Designing an antibody against ribosomal protein bS20

The surface this binder covers is largely helical, with lysines, arginines and histidines set among a few leucines. It belongs to small ribosomal subunit protein bS20 from Calditrichota, and the binder is an antibody Fv with a heavy and a light chain.

Target sequence: MAHHQSALKRIRTSEKKRQVNRQNKSKLHTLTKAVRIAESKEDGQNALNRIIPFLDKLASNNVIHKNKASNQKSRLTKHVNQLS

Starting design: VH: QVQLQESGPGLVAPSQSLSITCTVSGFSLTIYDVNWVRQPPGKGLEWLGMIKSSGSTNYNSALKSRLSISKDNSKSQVFLKMNSLHTDDTARYYCAREVIGIMEYWGQGTTLTVSS VL: DIVLTQSPASLSASVGETVTITCRASGNIDGELAWYQQKQGKSPQLLVYYADMLGDGVPSRFSGSGSGTQYSLKINSLQPEDFGSYYCQHNDGTPNTFGGGTKLEIK

In silico complex, binder last:
């Protein structure tokens, strides 16, 4: 049987990790939405300038796979390039 | 507000051709891609094809020989044509606006019945 | 071509239950998967995109997860309005991009 104090510490540590993951997902959602709803190239480029570094940060911290980050950057950039 | 509305013939005889029009408002076809999806009665969704803002097209490989998608940017219309109809083509036909692989806005669909 | 195999094909559940629907891809799709809800007689509506991001206005009782070839949609505490059909979708412009669907019925 695991020690009660060790189990409580693991529960608290797991909650902190879940909270950080929720923050990353929320920020990724907000930044992705800004690109998706942009109606001008200027707004789209501003949105890209915010999300690309964030995707790179998530990939370098192994929060997402490098291939996922690269694919997302490519798709977002292609969309913005089509805007006027 | 983004809207798509499909209109078509409703009933068509086998071996004839289908033409369905998707009329869009609230966005420009020079910027956004449009997809066509159909759903036979009581069955699942089947992707038919798409036309990109550039005018280039992609089709479901199983239907490619019978499909043609085109558009008129100035009229805000996308056209689906399908040749050599048979009863299995009976379905509800949808158009949907795509942004980055996501179809967030759909038309209400129009029903095509292929029957002699 | 990527084939999506969705399971189960139909599911009965009671209001308040938690259900999970799965979608398996024939090859790695790197989280490029969306989930749609379709109520009878209505157009499909986006629930989840990029495997785990909620669409606008989608209640938080819906969640998506998965990576590689295995993906899931989870619905916590089912509500009466959640009954209908659910479809996974991989959209890179290739044919046959929808799963076969899951019909969720009230028990």
């Amino acid at each position: 049987m695991a020690h009660h104090q060790s189990a409580l510490k693991r529960i608290r540590t797991s909650e902190k990790k879940r909270q950080v993951n929720r923050q990353n997902k929320s920020k990724l959602h907000t930044l992705t939405k800004a690109v998706r709803i942009a109606e001008s190239k200027e707004d789209g480029q501003n949105a890209l300038n915010r999300i690309i570094p964030f995707l790179d940060k998530l990939a370098s911290n192994n929060v997402i796979h490098k291939n996922k980050a690269s694919n997302q950057k490519s798709r977002l950039t292609k969309h913005v390039n089509q805007l006027s | 507000q983004v809207q798509l509305q499909e209109s078509g013939p409703g009933l068509v005889a086998p071996s004839q051709s289908l033409s369905i029009t998707c009329t869009v408002s609230g966005f420009s076809l020079t910027i956004y891609d449009v997809n066509w999806v159909r759903q036979p009665p009581g069955k699942g969704l089947e992707w038919l094809g798409m036309i990109k803002s550039s005018g280039s097209t992609n089709y479901n490989s199983a239907l490619k020989s019978r499909l043609s998608i085109s558009k008129d940017n100035s009229k805000s219309q996308v056209f689906l044509k399908m040749n050599s109809l048979h009863t299995d083509d009976t379905a509800r036909y949808y158009c949907a606006r795509e942004v980055i692989g996501i179809m967030e806005y759909w038309g209400q669909g129009t029903t095509l019945t292929v029957s002699s | 071509d990527i084939v999506l195999t969705q399971s189960p094909a139909s599911l009965s559940a009671s209001v308040g239950e938690t259900v999970t629907i799965t979608c398996r891809a024939s090859g790695n799709i790197d989280g490029e998967l969306a989930w749609y809800q379709q109520k009878q007689g209505k157009s499909p509506q986006l629930l989840v995109y990029y495997a785990d991001m909620l669409g606008d206005g989608v209640p938080s009782r819906f969640s998506g997860s998965g990576s590689g070839t295995q993906y899931s949609l989870k619905i916590n505490s089912l509500q009466p309005e959640d009954f209908g059909s659910y479809y996974c979708q991989h959209n890179d412009g290739t044919p046959n991009t929808f799963g076969g669907g899951t019909k969720l019925e009230i028990k």

All structures here, and all verdicts on whether a mutation strengthens, weakens or maintains binding, come from computation rather than measurement. Residues are numbered sequentially along each chain. Every mutant is built on the running best, initially the starting design, and compared with it.

1. What happens on changing heavy Gly101 to Trp and light Tyr50 to Ser? The glycine grazes target Arg75, and the tyrosine rests against target Thr32 and Gln72. The modelled interface deteriorates, and the pair is dropped. No reliable binding arrangement emerges, so crowding by the tryptophan and loss of the tyrosine's packing are both only possibilities.

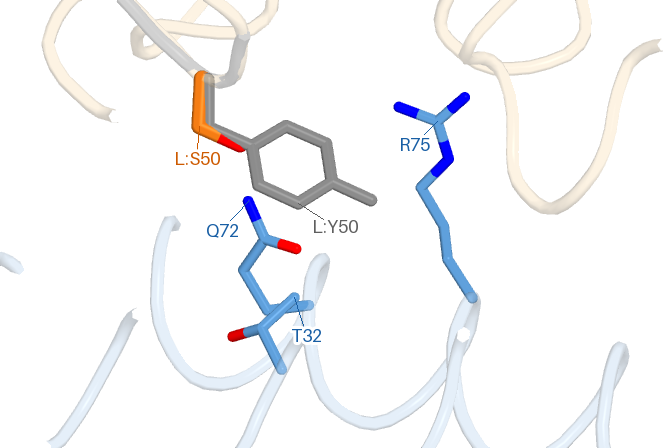
Light Tyr50 to Ser, with the old side chain gray, the new one orange, and target Thr32, Gln72 and Arg75 blue. The close-ups each come from a single predicted structure, whose polar contacts are dashed; the discussion ignores those that don't recur across predictions.

2. Light Gly31 has no lasting target contact, so what does mutating it to Asp do? The modelled interface holds about level, and glycine stays. The aspartate only skims target Lys25 and Lys68. Gains elsewhere, including light Asp30 against Lys68, may offset losses such as the hydrogen bond from light Tyr49 to target His29.

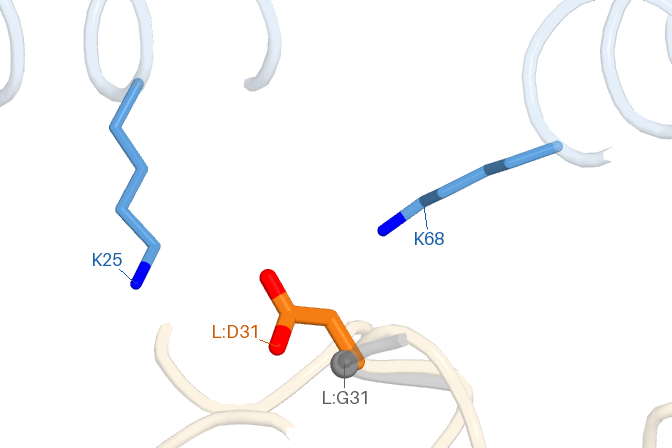
Light Gly31 to Asp, beside target Lys25 and Lys68.

3. How does light Asp30 to Phe fare, where the aspartate brushes target Lys68 and Asn71? It is expected to hurt and is not kept. The mutant cannot be placed with confidence, but a bulky hydrophobic ring plausibly suits this polar patch poorly.

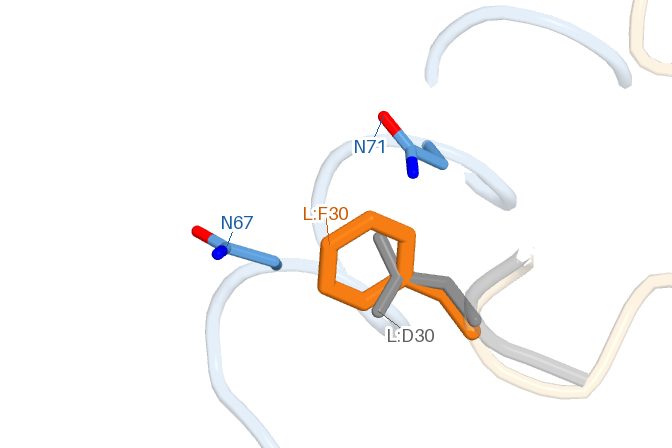
Light Asp30 to Phe, near target Asn67 and Asn71.

4. What comes of heavy Val34 to Met with light Gly93 to Arg, when neither original residue steadily touches the target? The modelled interface deteriorates, leaving the running best unchanged. The complex is too uncertain for contacts to explain why.

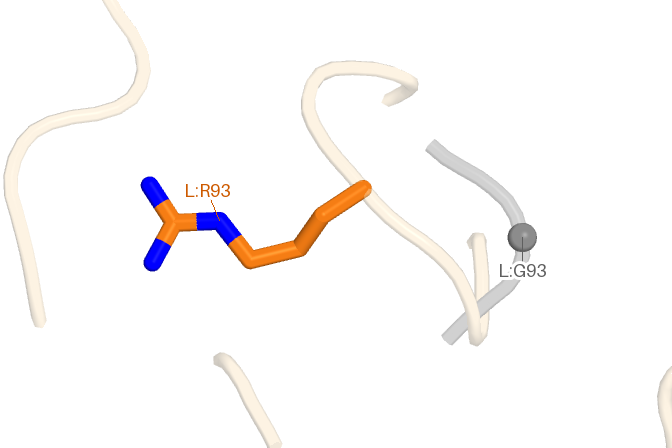
Light Gly93 to Arg, with no target residue close enough to draw.

5. Heavy Val99 lies against target Arg36 and His79, so what follows from changing it to Ile? This mutation is expected to hurt, and valine remains. No dependable pose is found. Isoleucine adds just one carbon, which suggests that space here is tight.

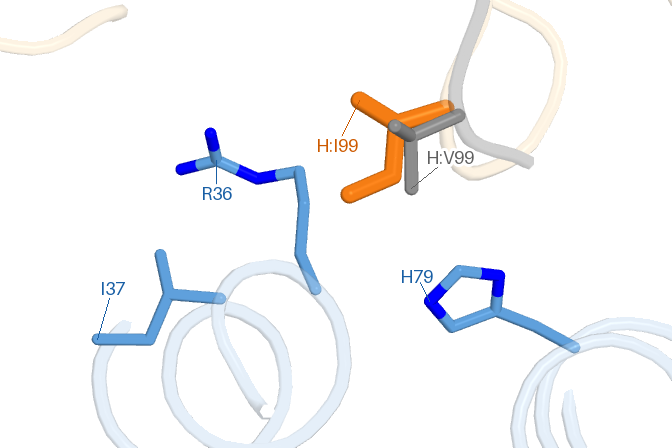
Heavy Val99 to Ile, among target Arg36, Ile37 and His79.

6. What is the effect of light Glu32 to Arg with light Asp52 to Tyr? The glutamate forms a salt bridge with target Arg75, while the aspartate just reaches target Lys25. The modelled interface deteriorates, and both are discarded. The pose is unresolved, but removing acids and adding a positive charge probably works against so basic a surface.

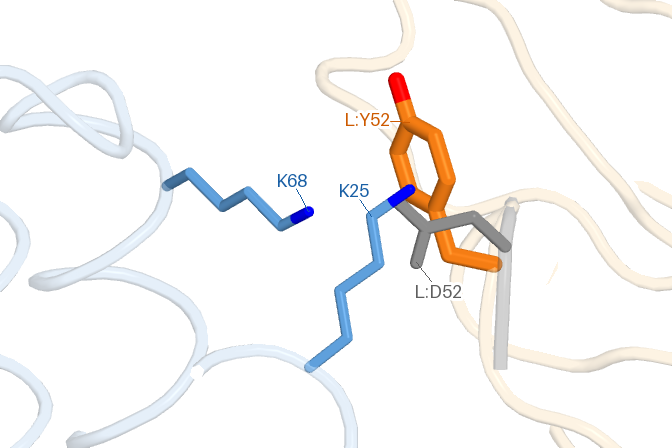
Light Asp52 to Tyr, near target Lys25 and Lys68.

7. What if heavy Tyr32 to Arg accompanies light Gly31 to Asp? The tyrosine leans on target His79, and the glycine has no steady partner. The modelled interface improves, making this the running best. Heavy Arg32 hydrogen-bonds to the backbone of target Arg36 and Ile37, and light Asp31 forms a salt bridge with target Lys68. Since the aspartate alone changed little, the arginine probably matters, alone or in concert with it. Exposed carbonyls at a helix end would suit its positive charge.

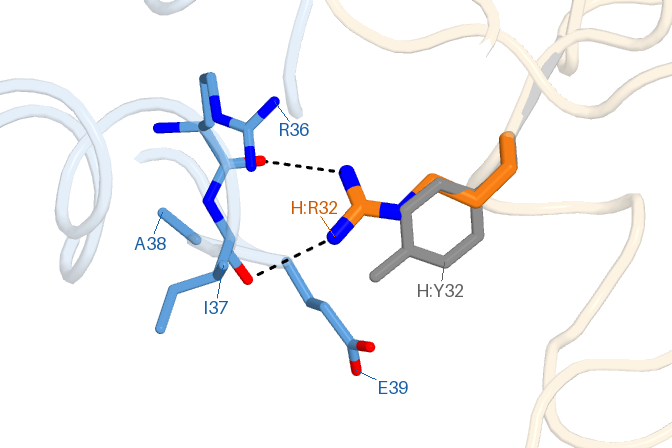
Heavy Tyr32 to Arg, beside target Arg36, Ile37, Ala38 and Glu39.

8. How do light Asp31 to Glu and light Met53 to Phe perform? The aspartate pairs with target Lys68, and the methionine touches target Leu28. Together they are expected to hurt, so neither is kept. Glutamate retains the salt bridge, and phenylalanine contacts target Leu28 and His29. However, light Asp52 loses its bridge to Lys68 and light Asp56 its hydrogen bond to His29, suggesting that the larger residues disturb their neighbours.

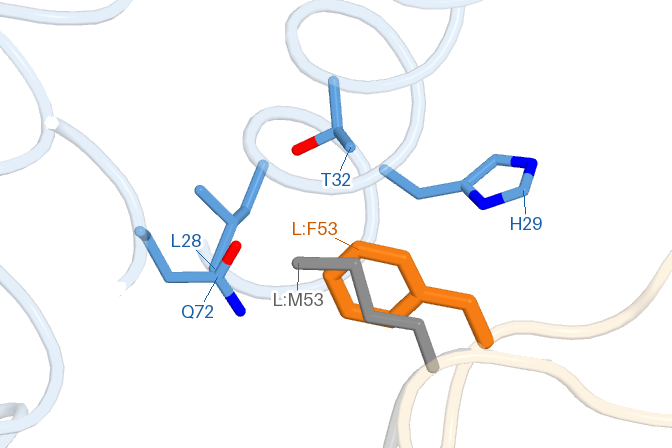
Light Met53 to Phe, with target Leu28, His29, Thr32 and Gln72.

9. What does heavy Ile100 to Ser do, given that the isoleucine contacts target Arg36, Arg75 and His79? Predicted binding is about the same, and the running best stands. Serine keeps only His79 as a partner but hydrogen-bonds to it, perhaps compensating for lost packing and for hydrogen bonds lost elsewhere.

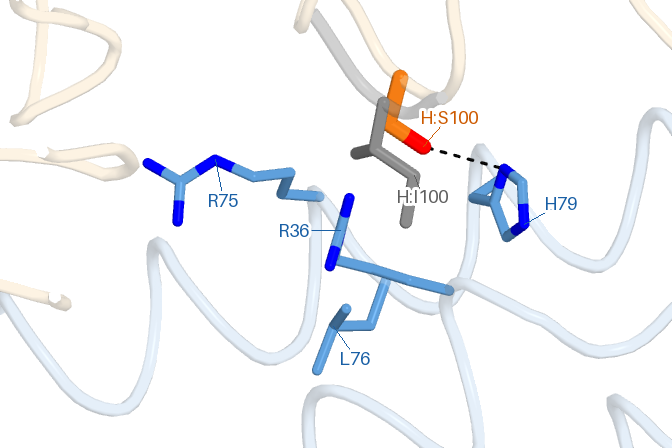
Heavy Ile100 to Ser, among target Arg36, Arg75, Leu76 and His79.

10. What results from heavy Glu104 to Gln with light Tyr49 to Glu? The original glutamate forms a salt bridge with target Arg36, and the tyrosine hydrogen-bonds to target His29. The modelled interface deteriorates, and the pair is set aside. Light Glu49 takes over the bridge, while heavy Gln104 hardly reaches Arg36. Packing against target Arg75 and Leu28 is lost elsewhere, which may explain the decline.

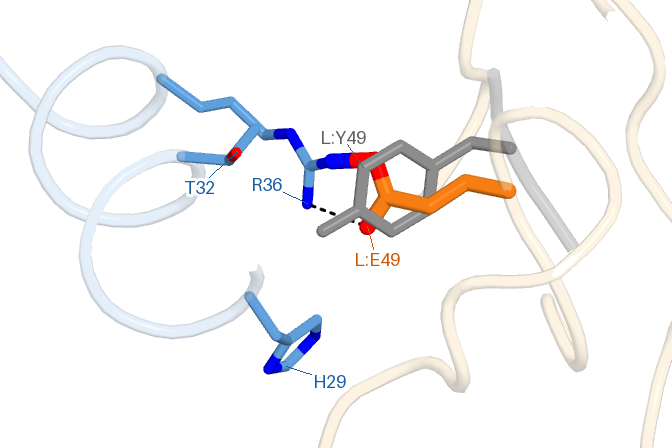
Light Tyr49 to Glu, near target His29, Thr32 and Arg36.

11. Heavy Ile31 touches target Glu39 and light Met53 touches target Leu28, so what of Ile31 to Gly with Met53 to Leu? Little change in binding is expected, and neither is adopted. Glycine gives up its contact, while leucine meets target Lys25 and Leu28, and light Asp52 gains a salt bridge to Lys25. The gains and losses may cancel.

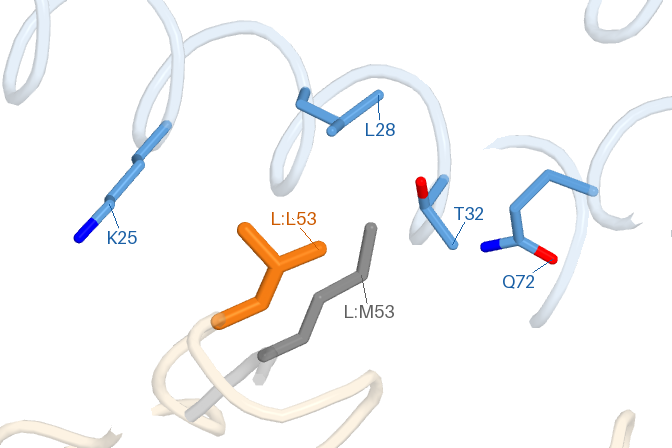
Light Met53 to Leu, with target Lys25, Leu28, Thr32 and Gln72.

12. How does the design respond to heavy Arg32 to Glu with heavy Glu104 to Asp? The arginine bonds to the backbone of target Arg36 and Ile37, and the glutamate pairs with Arg36. The modelled interface deteriorates sharply, and the mutant is dropped. No trustworthy pose remains. Glutamate cannot donate the arginine's hydrogen bonds, a plausible cause, though this pair does not separate the mutations.

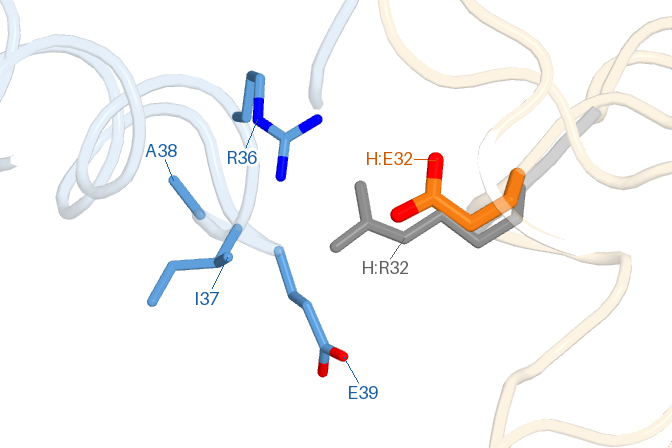
Heavy Arg32 to Glu, beside target Arg36, Ile37, Ala38 and Glu39.

13. What about light Asp30 to Asn, where the aspartate now touches target Asn71 and hydrogen-bonds through its backbone to target Arg75? The mutation is expected to help and joins the running best. Asparagine makes the same contacts, and light Tyr49 loses its bond to target His29, so contacts do not explain the gain. Less repulsion beside light Asp31 and Glu32 is one possibility.

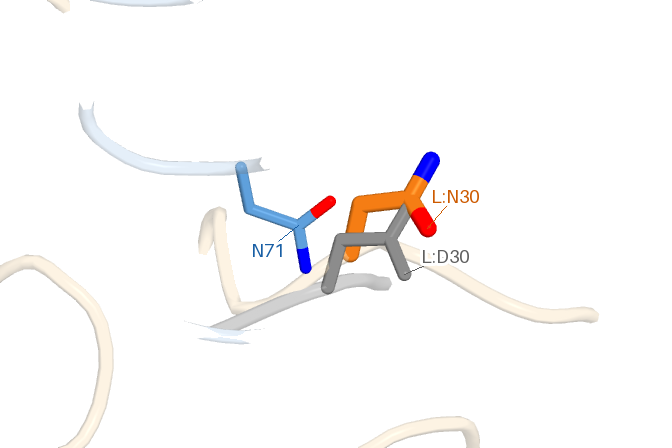
Light Asp30 to Asn, next to target Asn71.

14. What do heavy Arg32 to Phe and light Leu54 to Phe bring? The arginine bonds to the backbone of target Arg36, Ile37 and Ala38, while the leucine grazes target His29. They are expected to hurt badly and are not retained. The mutant has no convincing placement. Phenylalanine cannot replace those hydrogen bonds, although added bulk at light position 54 could also contribute.

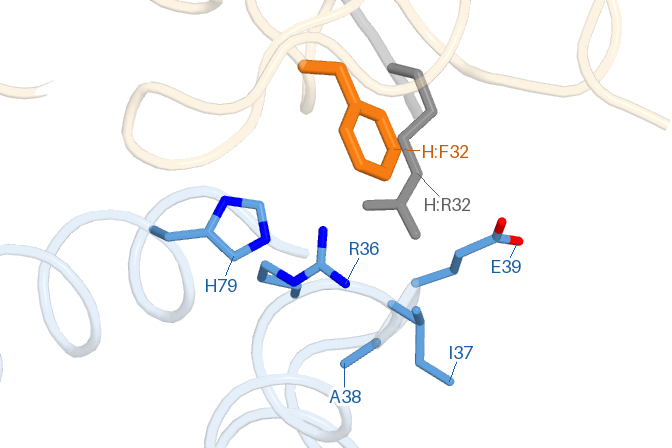
Heavy Arg32 to Phe, with target Arg36, Ile37, Ala38, Glu39 and His79.

15. What happens when heavy Ile100 to Ser is combined with heavy Ile102 to Val? Both isoleucines touch target Arg36, and Ile100 also meets target Arg75 and His79. The modelled interface improves greatly, and both mutations are carried forward. Serine rests against His79 and valine against Arg36. Light Tyr50 gains packing with Arg36, and light Asp31 a hydrogen bond to target Asn71. Smaller side chains may let the light chain settle more snugly. Serine alone was neutral in an earlier design, pointing to valine or the combination.

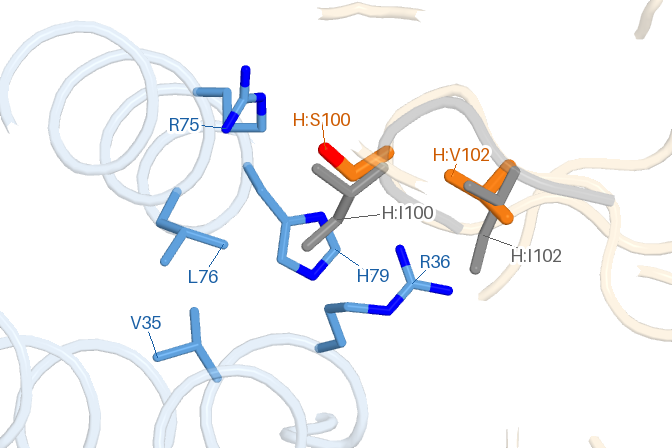
Heavy Ile100 to Ser and Ile102 to Val, with target Val35, Arg36, Arg75, Leu76 and His79.

16. How does heavy Glu104 to Asp fare alone, at the salt bridge with target Arg36? The modelled interface is about as good as before, and glutamate stays. The shorter aspartate scarcely reaches Arg36, so the bridge appears dispensable here. This also casts suspicion on the loss of heavy Arg32 in mutant 12.

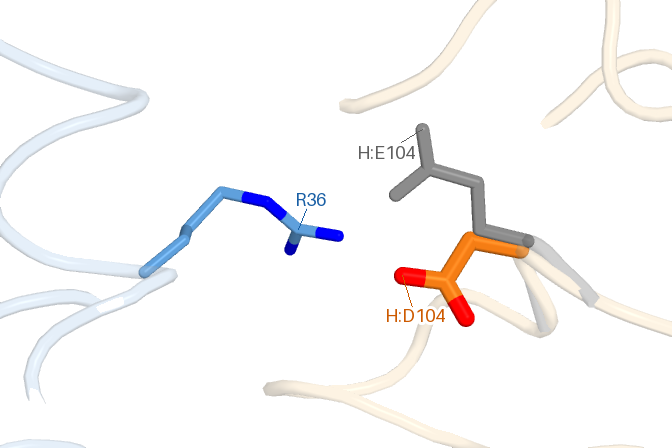
Heavy Glu104 to Asp, beside target Arg36.

17. What follows from heavy Ile31 to His with light Asn30 to Leu? The isoleucine touches target Glu39, and the asparagine's backbone bonds to target Arg75. The modelled interface deteriorates severely, and neither is kept. Histidine only brushes Glu39, while leucine lies against target Asn71 without the backbone bond. Heavy Arg32, heavy Val99 and light Tyr50 all lose hydrogen bonds to target Arg36, suggesting a wider shift that either mutation could cause.

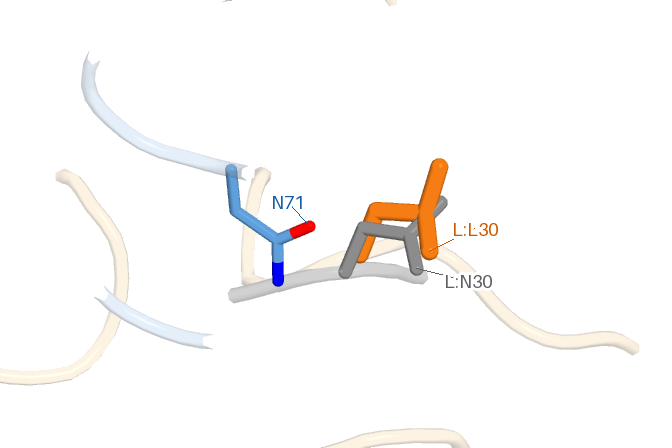
Light Asn30 to Leu, next to target Asn71.

The overall best is mutant 15, whose interface is confidently modelled and predicted to be far better than the starting one. It carries heavy Tyr32 to Arg, Ile100 to Ser and Ile102 to Val, with light Asp30 to Asn and Gly31 to Asp.

Final design: VH: QVQLQESGPGLVAPSQSLSITCTVSGFSLTIRDVNWVRQPPGKGLEWLGMIKSSGSTNYNSALKSRLSISKDNSKSQVFLKMNSLHTDDTARYYCAREVSGVMEYWGQGTTLTVSS VL: DIVLTQSPASLSASVGETVTITCRASGNINDELAWYQQKQGKSPQLLVYYADMLGDGVPSRFSGSGSGTQYSLKINSLQPEDFGSYYCQHNDGTPNTFGGGTKLEIK

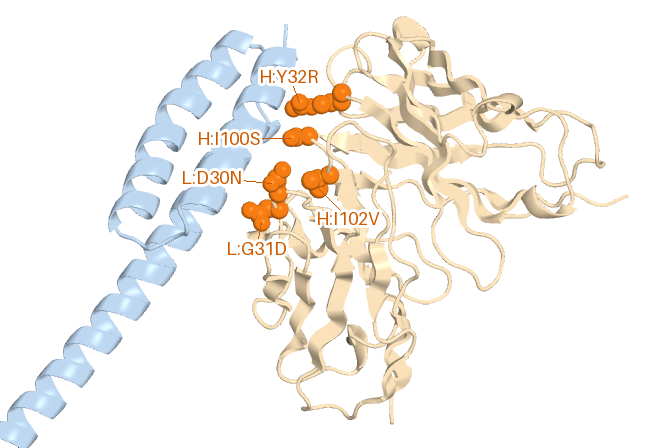
The whole final complex, with the target pale blue, the binder pale orange and side chains that differ from the start as orange spheres.

Against this target, the predictions favor acidic light-chain residues facing the basic ones: Asp31 and Asp52 at target Lys68, Glu32 at target Arg75, and Asp56 at target Lys33. They also favor heavy Arg32 donating hydrogen bonds to the target backbone from Arg36 to Ala38, and a small, neutral, polar asparagine at light position 30.

For packing, they favor compact heavy Val99 and Val102 around target Arg36, alongside the rings of light Tyr49 and Tyr50. Heavy Ser100 meets target His79, and light Met53 covers target Leu28, His29 and Thr32. Heavy position 104 accepts either acid.

The predictions discourage isoleucine at heavy 99 and large hydrophobic residues at light 30. On the less certain evidence of paired mutations, they also discourage replacing heavy Arg32 or light Tyr49 and Tyr50, removing the acids at light 32 and 52, and placing phenylalanine at light 53 or 54.